Reading the interface of a minibinder against a Pseudomonas DUF4376 protein

The starting design is a 63-residue minibinder that rests two strands and a helix against its target, a DUF4376 domain-containing protein from Pseudomonas. The structures and binding effects described here are a computer model's presumably reasonable guesses, not measurements.

Target sequence: MTDKYAVALGSGAVLPERENLILQAWGDVPVSHFQDEDVLNDCSFLDLKINKWEVNKQWSAQQESEPWIRMEILRGQALEDYLQNDGEMLRHATQHEALVVVELDEGGLDIDDFLLMRLISVFSERFKVYRFCDGYQEVHEEALASLPARNAVMERLVGCW

Starting design: PKIREAVDGGYLYTYAYVPLGDRIDYVVSLDGEIRKREIVRARTKNEARYIILKAIERVYRNL

The binder's first strand pairs with a target strand through a backbone hydrogen bond from Val7 to target His33. Binder Ala6, Tyr15, Arg49, Ile52, Leu53 and Ile56 gather around target Phe34, while binder Leu53 and Glu57 lie against target Trp68. Salt bridges and hydrogen bonds surround this patch. Each candidate is made from, and compared with, the best design so far, called the parent sequence.

The first candidate combines p.Glu5Arg and p.Tyr15Arg, and it scores far below the parent sequence. Binder Glu5 only grazes target Gln35, whereas Tyr15, on the second strand, leans on target Phe34 and hydrogen-bonds to the Gln35 backbone. The candidate cannot be placed reliably on the target. Trading a ring for a charge beside Phe34 is a plausible cause, but the two replacements are not separated.

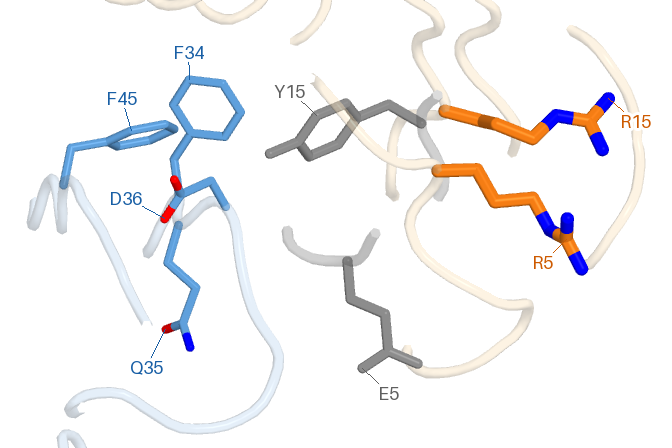
The replacements p.Tyr15Arg and p.Glu5Arg are overlaid on the parent pose, with old side chains gray, new ones orange, and target Phe34, Gln35, Asp36 and Phe45 blue. Throughout, dashed lines are the polar contacts of just the one model drawn; the text counts only contacts that most of the models share.

With p.Arg49Leu, in the helix, predicted affinity decreases. The arginine lies against target Phe34 and Phe45, forms a salt bridge with Asp47 and hydrogen-bonds to the Met71 backbone. Leucine can supply neither polar interaction, which may be why no dependable binding arrangement emerges.

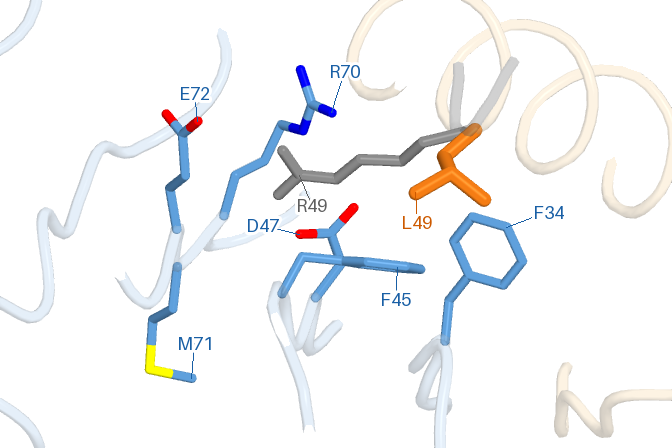
The site of p.Arg49Leu is shown with target Phe34, Phe45, Asp47 and Met71.

Pairing p.Glu5Asn with p.Asn46Leu is predicted to weaken binding. Binder Asn46, in the helix, hydrogen-bonds to target Glu72, which a leucine side chain cannot do. That may matter more than the marginal contact at position 5, although the replacements come together and the candidate's placement is uncertain.

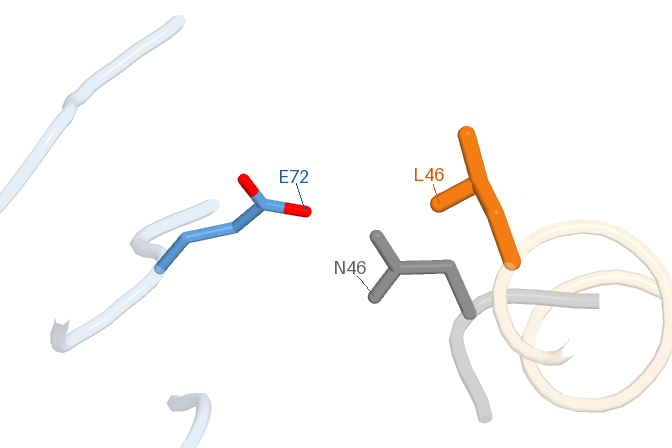
The replacement p.Asn46Leu appears beside target Glu72.

The loop replacement p.Gly9Ala gives lower predicted affinity. Binder Gly9 hydrogen-bonds through its backbone to target Ser32. Alanine could in principle do the same, and without a trustworthy model of the new complex, the contacts leave the loss unexplained.

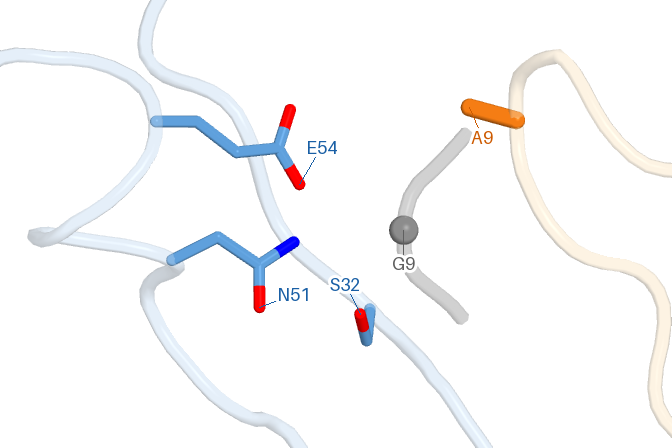
An overlay on the parent pose shows p.Gly9Ala with target Ser32, Asn51 and Glu54.

After p.Ile52Phe, the modelled interaction gets much weaker. Ile52 reaches from the binder's helix to target Phe34, and the candidate has no well-defined bound position. A rigid ring probably fits poorly in this cluster, so being hydrophobic appears not to be enough.

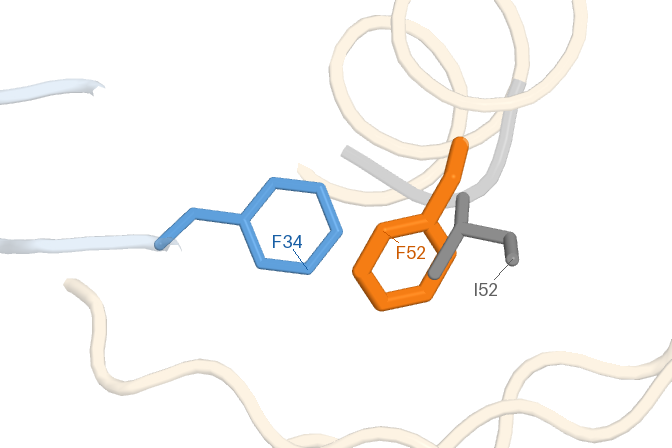
The replacement p.Ile52Phe is drawn with target Phe34.

The candidate carrying p.Tyr11Lys and p.Tyr15Trp scores far above the parent sequence. Binder position 11 makes no lasting target contact with either side chain. At position 15, tryptophan gives up the hydrogen bond to target Gln35, keeps Phe34, and also reaches Asp36 and Phe45. The broader ring likely covers this partly aromatic surface better, though its effect is not isolated. Both replacements are carried forward.

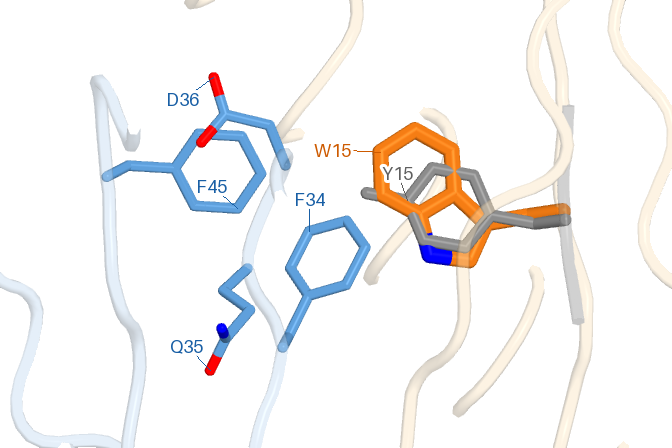
Target Phe34, Gln35, Asp36 and Phe45 are shown around p.Tyr15Trp.

Next come p.Val7His and p.Asn46Lys, and predicted affinity is much lower. Binder His7 retains the backbone pairing and packing with target His33, and Lys46 forms a salt bridge with target Glu72 in place of the hydrogen bond. Elsewhere, binder Arg49 now sits near the similarly charged target Arg70. These contacts do not clearly explain so large a loss; giving up valine, which favors strands, might contribute.

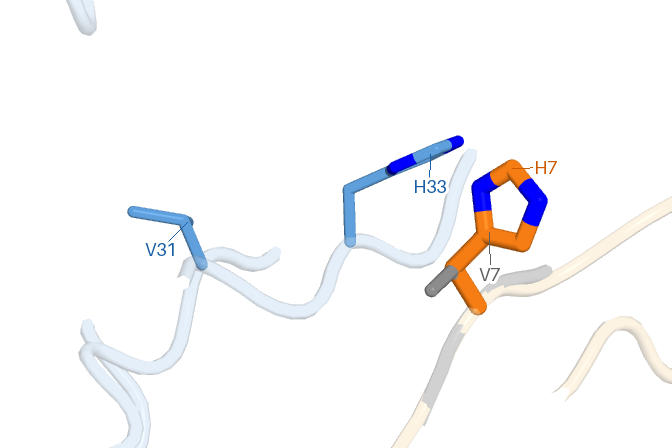
The replacement p.Val7His is shown with target Val31 and His33.

Introducing p.Arg49Tyr is predicted to weaken binding greatly. No reliable complex is obtained. Tyrosine offers bulk and a hydroxyl but, like leucine, has no positive charge for target Asp47, which suggests that filling the space is insufficient here.

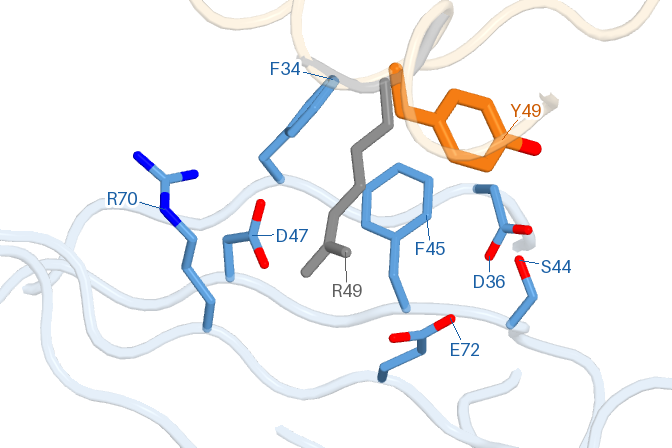
Laid onto the parent pose, p.Arg49Tyr appears with target Phe34, Phe45, Asp47, Arg70 and Glu72.

With p.Val59Ala, predicted affinity increases. Neither valine nor alanine at this helix position touches the target consistently, so the contacts offer no explanation, although an effect within the binder is possible. Ala59 joins the parent sequence.

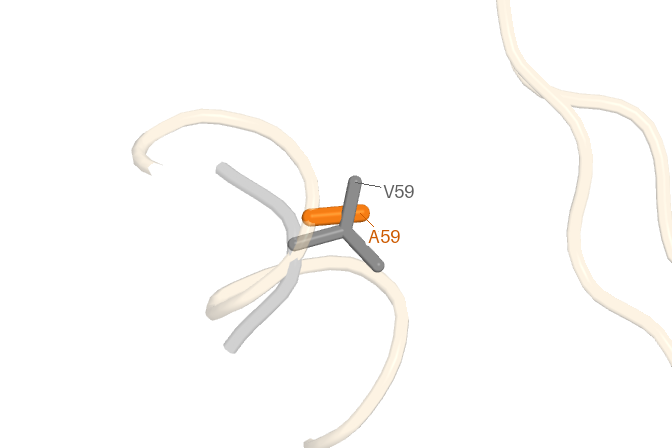
The replacement p.Val59Ala is shown with no target residue near enough to draw.

Combining p.Lys45Ala and p.Ile56Leu makes the modelled interaction much weaker. Binder Lys45 has a salt bridge to target Asp36 and a hydrogen bond to Ser44, and alanine keeps neither. Further along the helix, Ile56 touches target Phe34, but leucine, equal in size and differently branched, does not hold that contact. Either loss, or both, could be responsible.

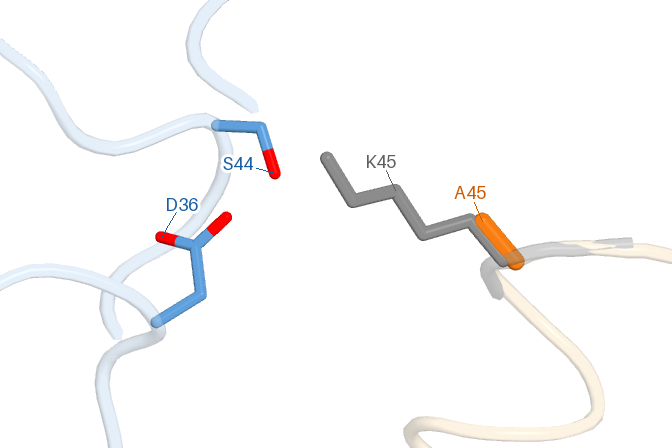
Target Asp36 and Ser44 are drawn beside p.Lys45Ala.

The helix replacement p.Leu53Thr scores below the parent sequence. Threonine still meets target Phe34 and Trp68, and even adds packing and a hydrogen bond with Arg70. Leucine's larger nonpolar surface presumably suits the two aromatic rings better than the new bond can make up for.

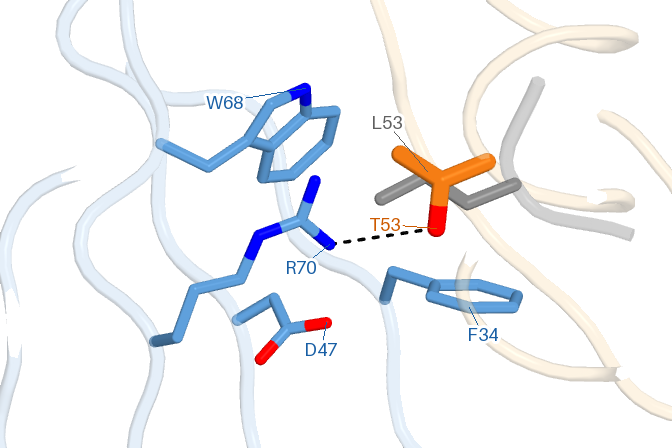
The site of p.Leu53Thr is shown with target Phe34, Asp47, Trp68 and Arg70.

For p.Arg49Ala, predicted affinity decreases sharply. Alanine retains only the contact with target Phe45, losing Phe34, Asp47 and Met71. The binder shifts, and its Lys45 loses the hydrogen bond to target Ser44. The parent's Arg49 lies close to target Arg70, but its mixture of packing and polar bonds seems to outweigh any repulsion.

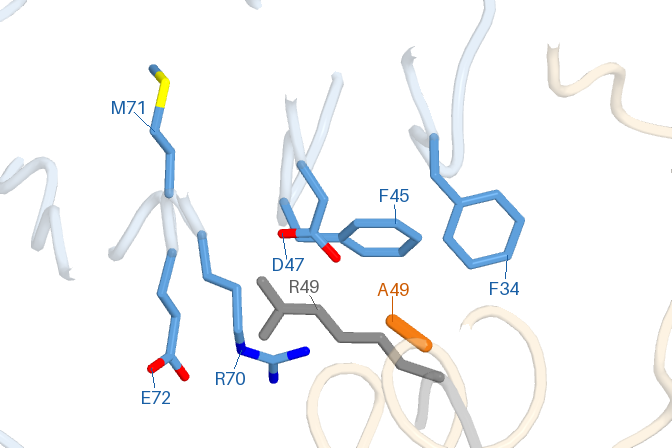
The replacement p.Arg49Ala appears with target Phe34, Phe45, Asp47, Arg70 and Met71.

On the first strand, p.Ala6Ser leaves predicted affinity far lower. Both side chains rest against target Phe34, so no lost contact accounts for this. One reasonable inference is that the hydroxyl sheds water on entering the nonpolar cluster without gaining a partner in return.

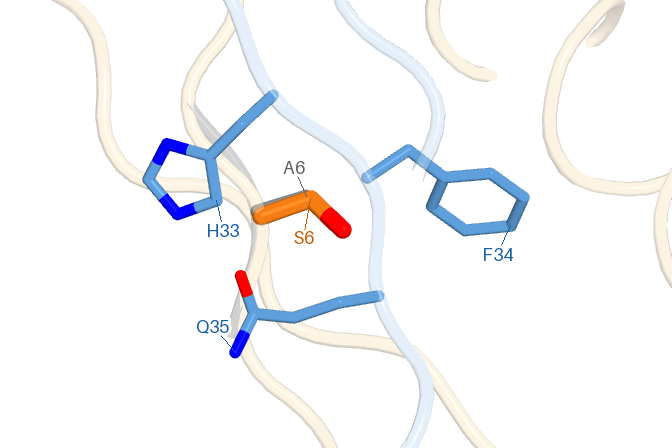
Target His33, Phe34 and Gln35 are shown alongside p.Ala6Ser.

Together, p.Arg4Phe and p.Glu5Leu score far below the parent sequence. Binder Arg4 lies against target Asp36, hydrogen-bonds to its backbone and forms a salt bridge with Glu37. Phenylalanine preserves only the packing, while position 5 still just brushes target Gln35. Losing the polar bonds to this acidic loop is the likelier cause, though neither replacement is tested alone.

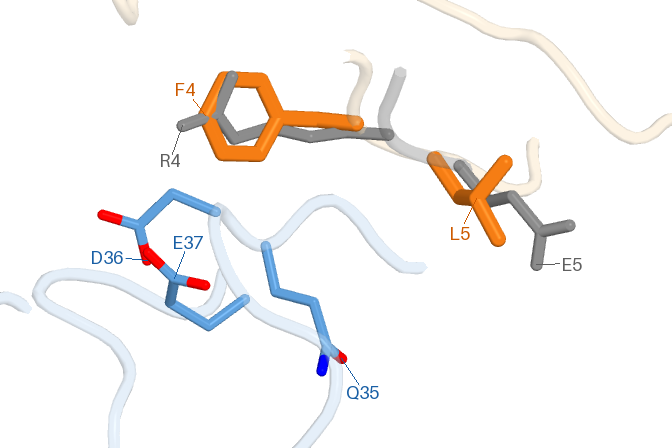
The replacements p.Arg4Phe and p.Glu5Leu are drawn with target Gln35, Asp36 and Glu37.

The strand replacement p.Asp8Tyr is predicted to strengthen binding. Binder Asp8 has a hydrogen bond to target Ser32 and a salt bridge to target Lys49. Tyrosine instead lies against Ser32, Lys49 and Trp68, and hydrogen-bonds to Lys49. Elsewhere, binder Arg49 and Glu57 gain salt bridges to target Glu72 and Lys49, respectively, and binder Tyr60 gains a hydrogen bond to target Trp53. The benefit may reflect both the ring's wider reach and these indirect gains. Tyr8 is kept.

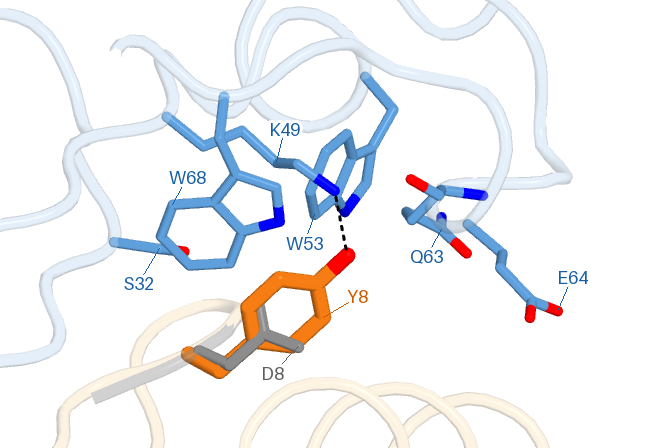
The site of p.Asp8Tyr is shown with target Ser32, Lys49, Trp53 and Trp68.

With p.Gly9Asn, predicted affinity is essentially unchanged. Asparagine keeps the backbone hydrogen bond to target Ser32 and adds a bond to target Lys49. However, binder Tyr8 loses its packing on Ser32 and its bond to Lys49, and binder Arg49 loses its bridge to target Glu72. Gains and losses may cancel, and the position apparently does not require glycine. The parent sequence stays as it is.

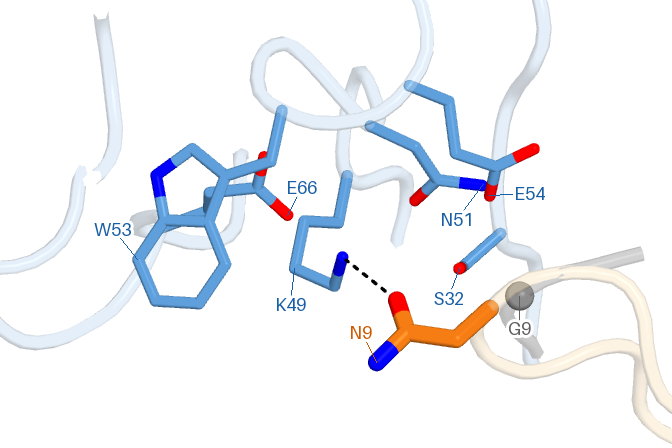
The replacement p.Gly9Asn appears with target Ser32, Lys49, Asn51 and Trp53.

The best design overall carries p.Tyr11Lys, p.Tyr15Trp, p.Val59Ala and p.Asp8Tyr. It scores far above the starting design, and its interface is predicted with confidence.

Final design: PKIREAVYGGKLYTWAYVPLGDRIDYVVSLDGEIRKREIVRARTKNEARYIILKAIERAYRNL

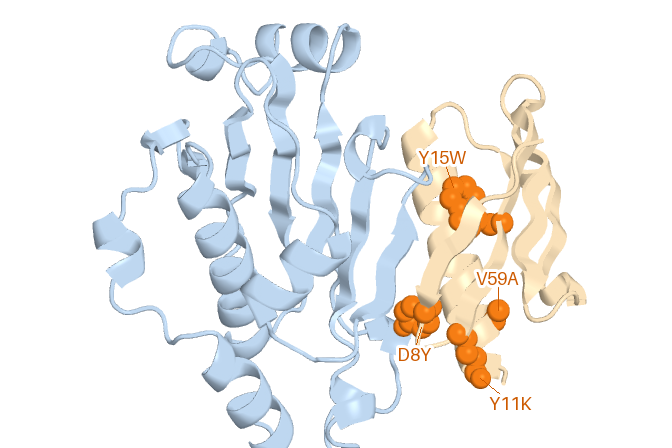
The whole final complex shows the target in pale blue, the binder in pale orange, and side chains that differ from the start as orange spheres.

For this target, the predictions favor a closely fitted nonpolar cluster around its Phe34: a small alanine at binder position 6, aliphatic Ile52, Leu53 and Ile56, and a broad aromatic ring at 15. They also favor tyrosine at binder position 8, against target Lys49 and Trp68, next to the backbone pairing made by Val7. Binder position 49 does best with arginine, which combines packing with a charge for target Asp47; leucine, tyrosine and alanine all fall short. Around the rim, the favored design keeps positive Arg4 and Lys45 facing target Asp36 and Glu37, and Asn46 facing target Glu72. The evidence for binder positions 4, 7, 15, 45, 46 and 56 comes only from paired replacements.

The predictions argue against placing polar groups in the cluster, putting an aromatic ring at binder position 52, or removing the partners of the target's acidic residues. They also caution against judging a replacement by a new hydrogen bond or salt bridge alone, since either can appear while predicted affinity falls.